Researcher: How does a helical binder cover exposed hydrophobic side chains while also satisfying the charges and backbone groups beside them? That is the problem at this site on a nitroreductase family deazaflavin-dependent oxidoreductase from Alphaproteobacteria.

The target sequence is MSTPKFDDIPKDINALIAAHIKQYLTDPEAAHMWDARPVGLPGEATTLLLTTIGRKSGEPRHVPLLYVDDGDGYLIIGSKGGNVDHPVWFLNLQANPECEIRVGAPPIKARARVLEGDERARAWKKITDLHHVYAKYQARADRQIPVVRLEPIKE

The starting minibinder is SLEEFFEFFEKSEEEYEKKYKKYKNSSDPEERQEFEDYEDHFYPVFDILEYIYAQYLIALANQ

The predicted pose of the binder on its target:
């Protein structure tokens, strides 16, 4: 595997993500660093598991996401690859900003806050300095990509 | 290259749309939910894969 090939990546995205969600629900420490070597890419990525309340169903919905540390909070981005529509997890958070997050650990309660103005601008720069692709997705999108800060609720 | 990865992403997105777009407005609520779940999973997975591939390219350039 000295040179990755895109043809080696499984086409069944559902199976890939279902396995990751299952691992995060049962062994979050093990799921924190997702290893891409089994799918033909050399490396790993740090993830969190976001659990929102479905705005239509009222049922919990899980999505694993890349994130960026931001002090006592975590930044996530509703880029959806530059798609015209927002991700469903963002719509769920707009309807109910209370959520749960697993950051390589058992779930904690959190509250989502959509960043605006200068705060968003600073967060966007921090994120795009680490993940250049989001600038490309923003250039393709016909909407401003939301930046969301997940803020743990203290007990 | 990152351009080659993006072409792969676009091809994968076209295949996803062919398979699942019709379920968006299905009369079966389980099919509508499956569409929403898949849509929410497809894009984050590709964000993760893109990040890993970009890091590999950086590491390769530094050899």
């Amino acid at each position: 595997m000295s040179t990755p090939k895109f043809d080696d990546i499984p086409k069944d995205i559902n199976a890939l993500i279902a396995a990751h969600i299952k691992q995060y629900l049962t062994d979050p420490e093990a799921a924190h660093m997702w290893d891409a070597r089994p799918v033909g890419l050399p490396g790993e990525a740090t993830t969190l598991l976001l659990t929102t309340i479905g705005r239509k169903s009222g049922e919990p919905r899980h999505v694993p996401l890349l994130y960026v540390d931001d002090g006592d909070g975590y930044l996530i981005i509703g880029s959806k690859g530059g798609n015209v529509d927002h991700p469903v997890w963002f719509l769920n958070l707009q309807a109910n900003p209370e959520c749960e997050i697993r950051v390589g650990a058992p779930p904690i309660k959190a509250r989502a806050r959509v960043l605006e103005g200068d705060e968003r601008a600073r967060a966007w720069k921090k994120i795009t300095d680490l993940h250049h692709v989001y600038a490309k997705y923003q250039a393709r999108a016909d909407r401003q990509i939301p930046v969301v800060r997940l803020e743990p609720i203290k007990e | 290259s990152l351009e080659e990865f993006f072409e792969f992403f676009e091809k994968s997105e076209e295949e996803y749309e062919k398979k699942y777009k019709k379920y968006k407005n299905s009369s079966d609520p389980e099919e509508r939910q499956e569409f929403e779940d898949y849509e929410d999973h497809f894009y984050p997975v590709f964000d993760i894969l893109e990040y890993i591939y970009a890091q590999y390219l950086i590491a390769l350039a530094n050899q």

Modeller: Its second helix makes most of the contacts, with the first alongside. However plausible they seem, all structures and binding effects here are computed, not measured.

Researcher: If I introduce V45->L and I48->M into the binder, does binding go down?

Modeller: No, it is predicted to go up. L45 keeps target I13 and I17 and adds W34. M48 keeps target W34, T47 and L66 and adds P64 and L65. Longer side chains probably fill this hydrophobic surface better, though the pose also shifts and neither replacement can take sole credit. This becomes the template, the design we build on.

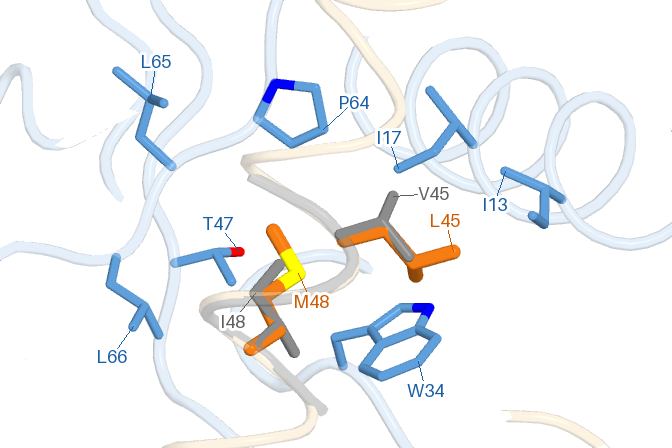
Binder V45->L and I48->M near target I13, I17, W34 and L65, with old side chains gray, new ones orange and target residues blue. In every panel, a dashed line is a polar contact in that particular model; only those that persist from model to model count as bonds in the text.

Researcher: Will D40->E let the binder engage the target more strongly?

Modeller: No, about as strongly in the prediction. D40 hydrogen-bonds to the backbone of target V88 and W89. The longer glutamate trades that for a salt bridge with target R61, and the pose moves. The template keeps aspartate.

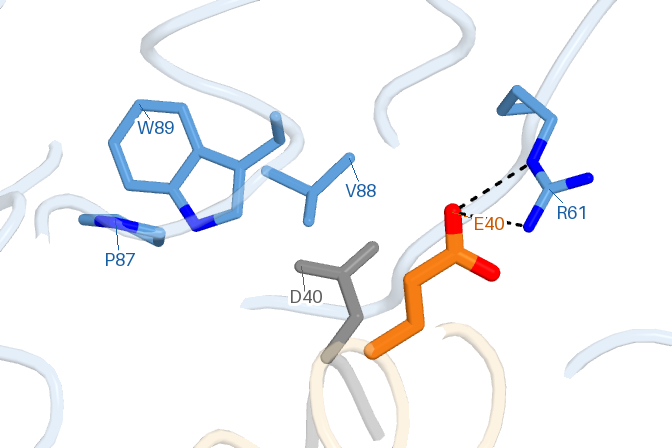
Binder D40->E near target R61, V88 and W89.

Researcher: Should I expect F8->I with E15->I to leave binding intact, or change it?

Modeller: Change it, for the worse, as modelled. Position 8 moves from target L16 and V39 to target F6 and I9, while position 15, previously without a steady partner, meets target P10. Losing the ring may cost more than these contacts repay, but the effects are inseparable. Neither replacement stays.

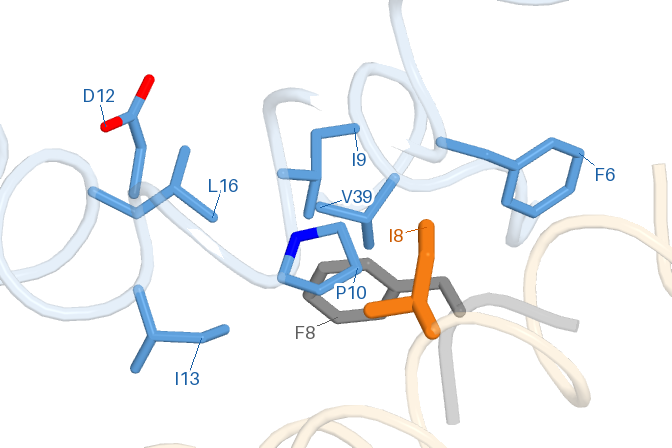
Binder F8->I near target F6, I9, L16 and V39.

Researcher: Does binding drop with E31->V and Y43->L?

Modeller: No, predicted binding holds steady. Position 31 has no lasting contact either way. L43 still lies against target K80 but loses the tyrosine's contact with G81 and hydrogen bond to N83, suggesting that bond is dispensable. The template is unchanged.

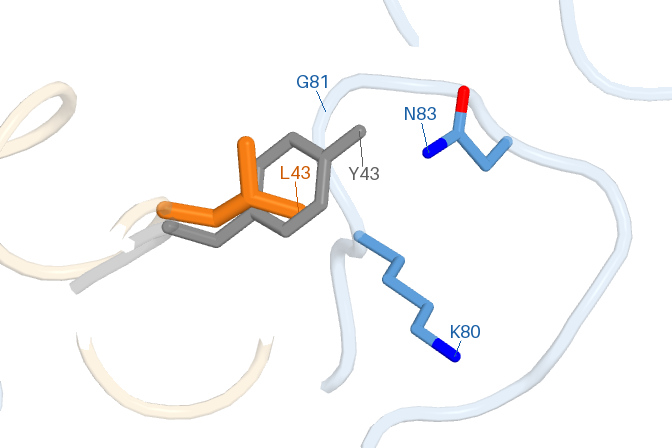
Binder Y43->L near target K80, G81 and N83.

Researcher: Will S1->D and E39->D strengthen binding?

Modeller: No, the prediction is about level. Position 1 only grazes target G40 in both forms. D39 loses some packing against target K80 but keeps the salt bridge, so either acid seems to serve. Neither is adopted.

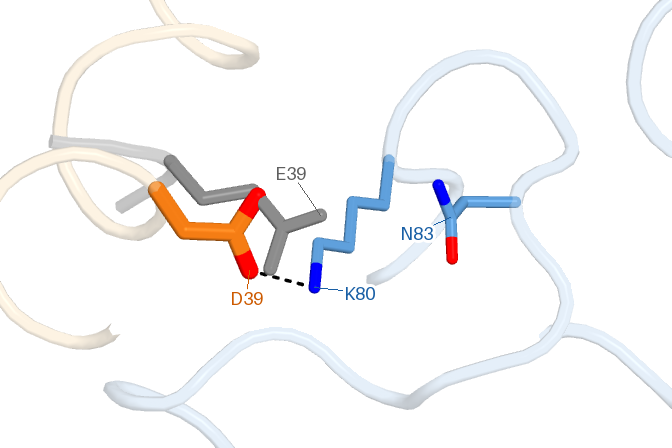
Binder E39->D near target K80 and N83.

Researcher: Should I expect K19->D to change binding?

Modeller: No, expect it to stay intact. Neither residue makes steady contact with the target, which probably explains why reversing the charge matters little. K19 remains.

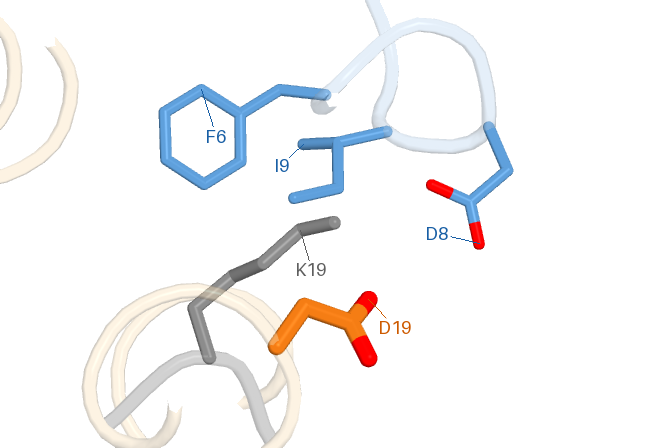
Binder K19->D with target F6, D8 and I9.

Researcher: If I introduce F42->M and Y53->K, does binding go down?

Modeller: No, it rises in the prediction. Position 42 still meets target I13, and position 53 still meets target L41, presumably through lysine's hydrocarbon stem. Elsewhere, binder D47 exchanges a hydrogen bond to target S79 for one to Y134. Flexible side chains may let the helix settle better, but the unchanged partners at 42 and 53 explain little. Both enter the template.

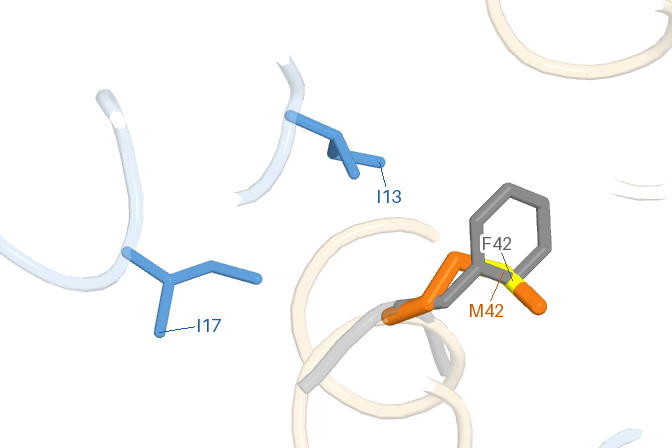
Binder F42->M near target I13 and I17.

Researcher: Will D40->E give stronger engagement on this template?

Modeller: No, predicted engagement is weaker. Glutamate again gains target R61 and loses the backbone hydrogen bonds to V88 and W89, along with packing on W89. An exchange that was neutral earlier now costs something, perhaps because this template leaves less room to adjust. D40 stays.

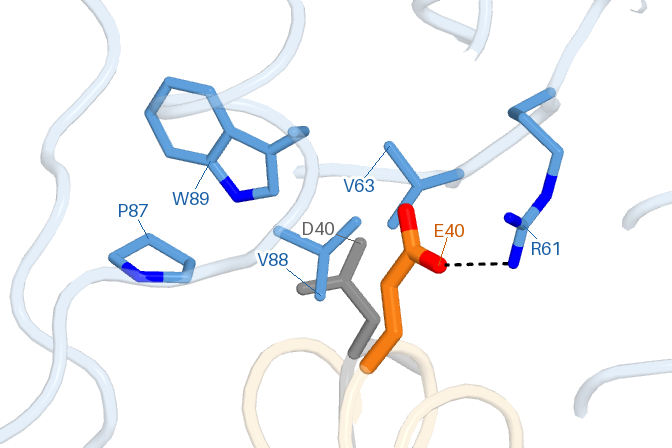
Binder D40->E near target R61, V88 and W89.

Researcher: Should I expect F5->Y with Y43->P to preserve binding, or change it?

Modeller: Change it, much for the worse, by prediction. Y5 keeps target L41 but loses a backbone hydrogen bond to V39. P43 keeps target K80 but loses G81. Proline in mid-helix removes a backbone hydrogen-bond donor and may distort the main binding helix, though this variant does not isolate it. Both are discarded.

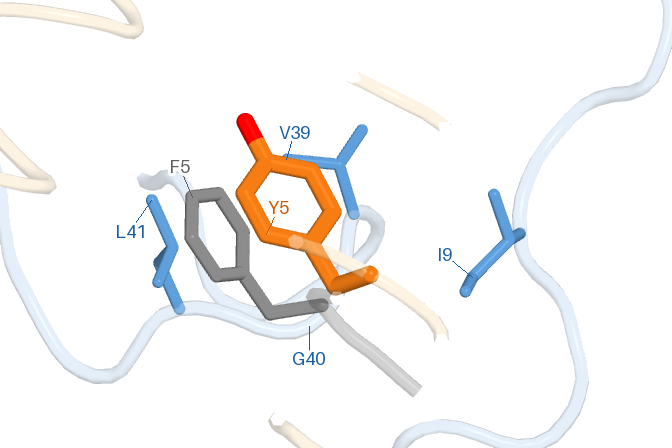
Binder F5->Y near target V39, G40 and L41.

Researcher: Does binding go down with Y43->A alone?

Modeller: Yes, predicted binding drops sharply. Alanine touches target K80 but not G81, and binder D40 and H41 lose packing on target W89 and V63, respectively. Alanine suits helices and the earlier leucine variant held up, so the likely problem is lost bulk. Y43 stays.

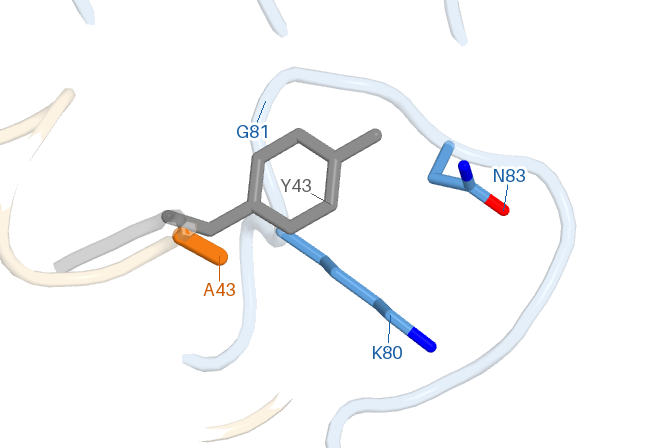
Binder Y43->A near target K80, G81 and N83.

Researcher: Will Y56->L make the binder hold more tightly?

Modeller: No, about as tightly in the model. Both side chains rest on target P42, so this contact apparently needs no aromatic ring. The template keeps tyrosine.

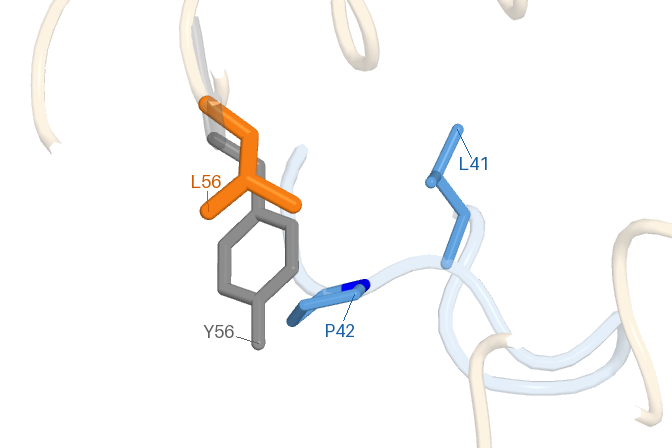
Binder Y56->L near target L41 and P42.

Researcher: Should I expect L45->I to leave binding intact?

Modeller: No, expect it to worsen. Both isomers contact target I13, I17 and W34, so the partners alone do not explain it. Isoleucine branches next to the backbone, like the original valine, and may fit the helix or this surface less comfortably. L45 is retained.

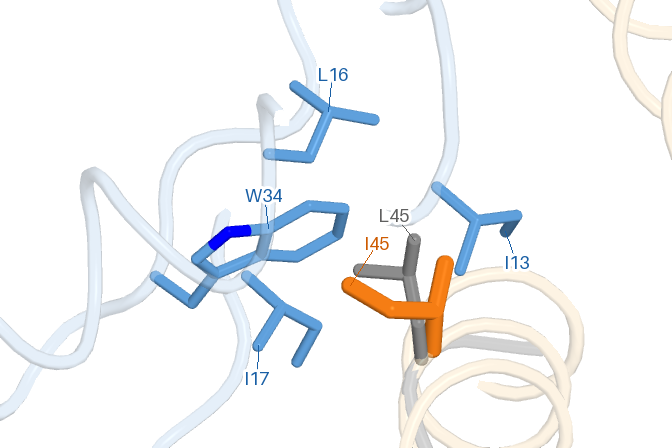
Binder L45->I near target I13, I17 and W34.

Researcher: If I introduce Y43->E and D47->M, does binding fall?

Modeller: Yes, steeply in the prediction, and no reliable pose emerges. In the template, Y43 lies against target K80 and G81, while D47 hydrogen-bonds to target Y134 and Y137. Glutamate offers less nonpolar surface and methionine cannot replace the carboxylate's bonds, so either could be responsible. Neither is kept.

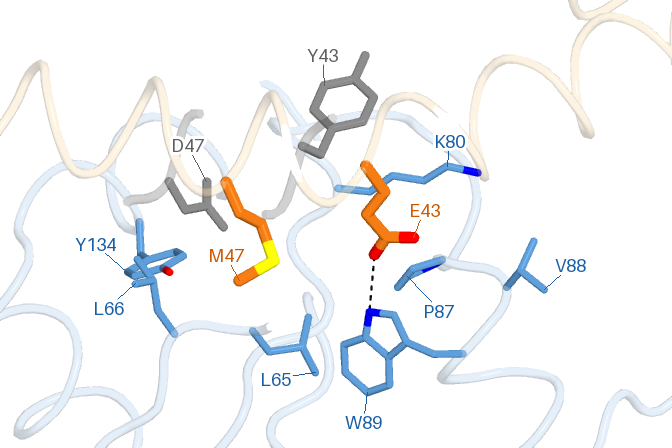
Binder Y43->E and D47->M with target K80, W89 and Y134.

Researcher: Will E4->P let the binder engage more strongly?

Modeller: Yes, more strongly, as computed. The contacts do not explain it: both residues only brush target V39 and G40, and the binder loses backbone hydrogen bonds to those two. Proline is often comfortable at the start of a helix and may steady this end. It joins the template.

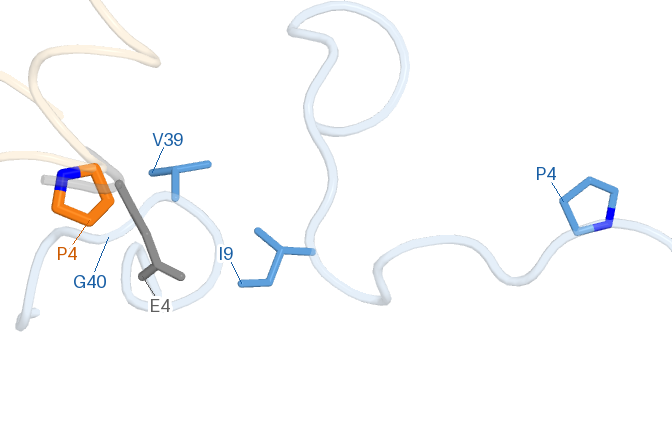
Binder E4->P near target V39 and G40.

Researcher: Should I expect F46->M to alter binding?

Modeller: No, it is predicted to remain intact. Phenylalanine rests against target I13 and methionine hardly reaches it, suggesting this contact contributes little. F46 stays.

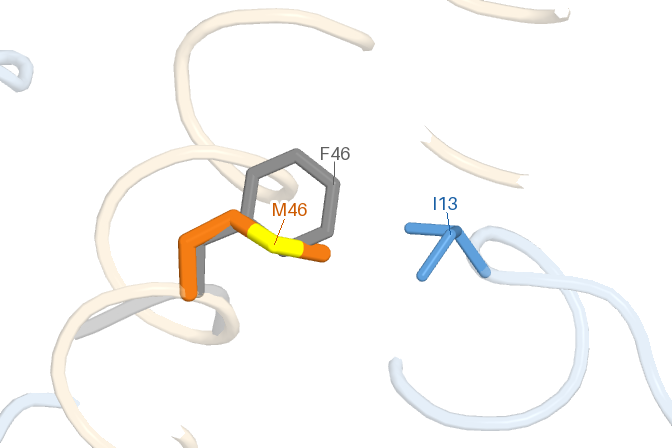
Binder F46->M near target I13.

Researcher: Does binding go down with A54->E?

Modeller: No, modelled binding holds steady. Alanine has no regular partner, whereas glutamate touches and hydrogen-bonds to target H132. Such a bond at the rim may only replace one to water. The template keeps alanine.

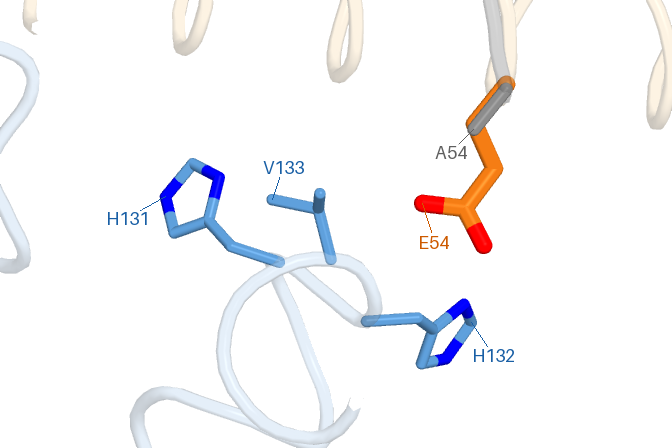
Binder A54->E near target H131, H132 and V133.

Researcher: Will Y43->R with I52->K strengthen engagement?

Modeller: No, it is predicted to be far weaker, with no trustworthy pose. The template's I52 nestles among target W34, A36, L41 and G43 through A45, where a charge would probably be costly to bury. Arginine at 43 could also repel target K80. The blame cannot be divided, and both are dropped.

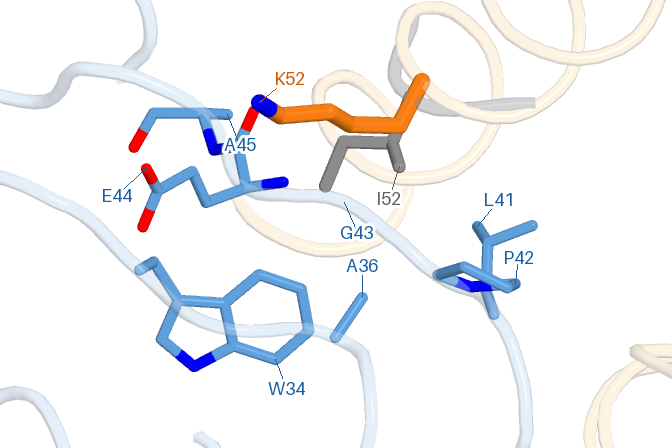
Binder I52->K near target W34, A36 and L41, with the variant overlaid on the template's pose.

Researcher: Should I expect D40->E with E50->N to leave binding intact, or change it?

Modeller: Change it, for the worse, the prediction says. E40 again exchanges the backbone bonds to target V88 and W89 for R61. Position 50 trades packing on target V133 for a hydrogen bond to Y137. The decline resembles the previous D40->E result, so asparagine's share is unclear. The template stands.

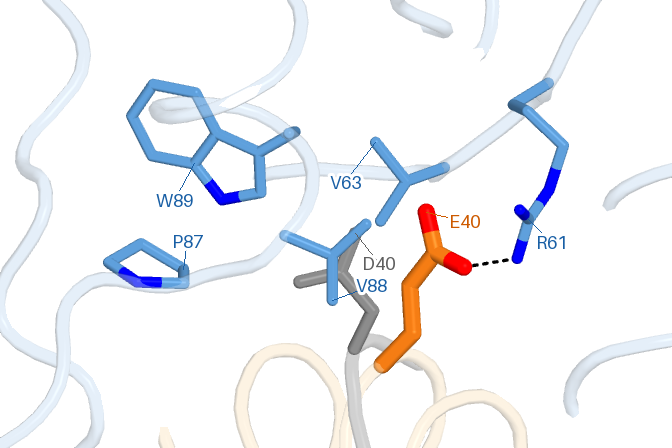
Binder D40->E near target R61, V88 and W89.

Researcher: If I introduce F5->S and M48->N, does binding go down?

Modeller: Yes, predicted binding falls a long way, and the binder cannot be placed with confidence. In the template, F5 covers target G40 and L41, and M48 spans target W34, A45, T47 and P64 through L66. Smaller polar residues probably leave both patches poorly covered, though their separate costs are unknown. Neither is taken up.

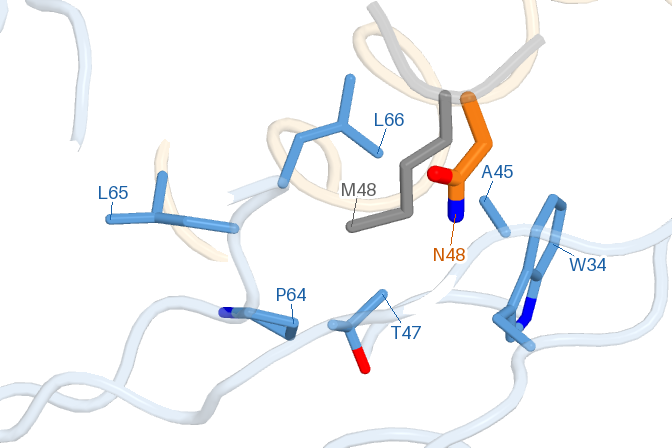
Binder M48->N near target W34, P64, L65 and L66, with the variant overlaid on the template's pose.

Researcher: Which design comes out best overall?

Modeller: The template carrying E4->P, F42->M, V45->L, I48->M and Y53->K. It is predicted to bind far better than the start, with a confidently modelled interface.

Its sequence is SLEPFFEFFEKSEEEYEKKYKKYKNSSDPEERQEFEDYEDHMYPLFDMLEYIKAQYLIALANQ

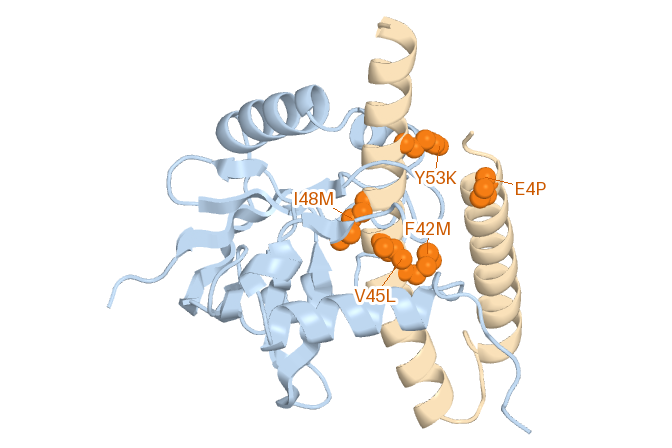
The final complex, with the target pale blue, the binder pale orange and side chains differing from the start as orange spheres.

Researcher: What does this target want from a binder?

Modeller: The predictions favor a hydrophobic face on the second helix, with L45, M48 and I52 gathered around target W34, supported by F5 and F8 from the first helix. They favor leucine over isoleucine at 45 and a bulky uncharged residue at 43 against target K80. Around that core, they favor short D40 for the backbone of target V88 and W89, and retain an acid at 39 for target K80 and D47 for target Y134 and Y137. Proline at 4 helps, as does the pair M42 and K53, while binder positions 19, 46, 54 and 56 tolerate the replacements tried.

They argue against shrinking 43 to alanine or lengthening 40 to glutamate. Mid-helix proline, charge at 43 or 52, and small polar residues at 5 or 48 also look best avoided, though that evidence comes only from paired replacements.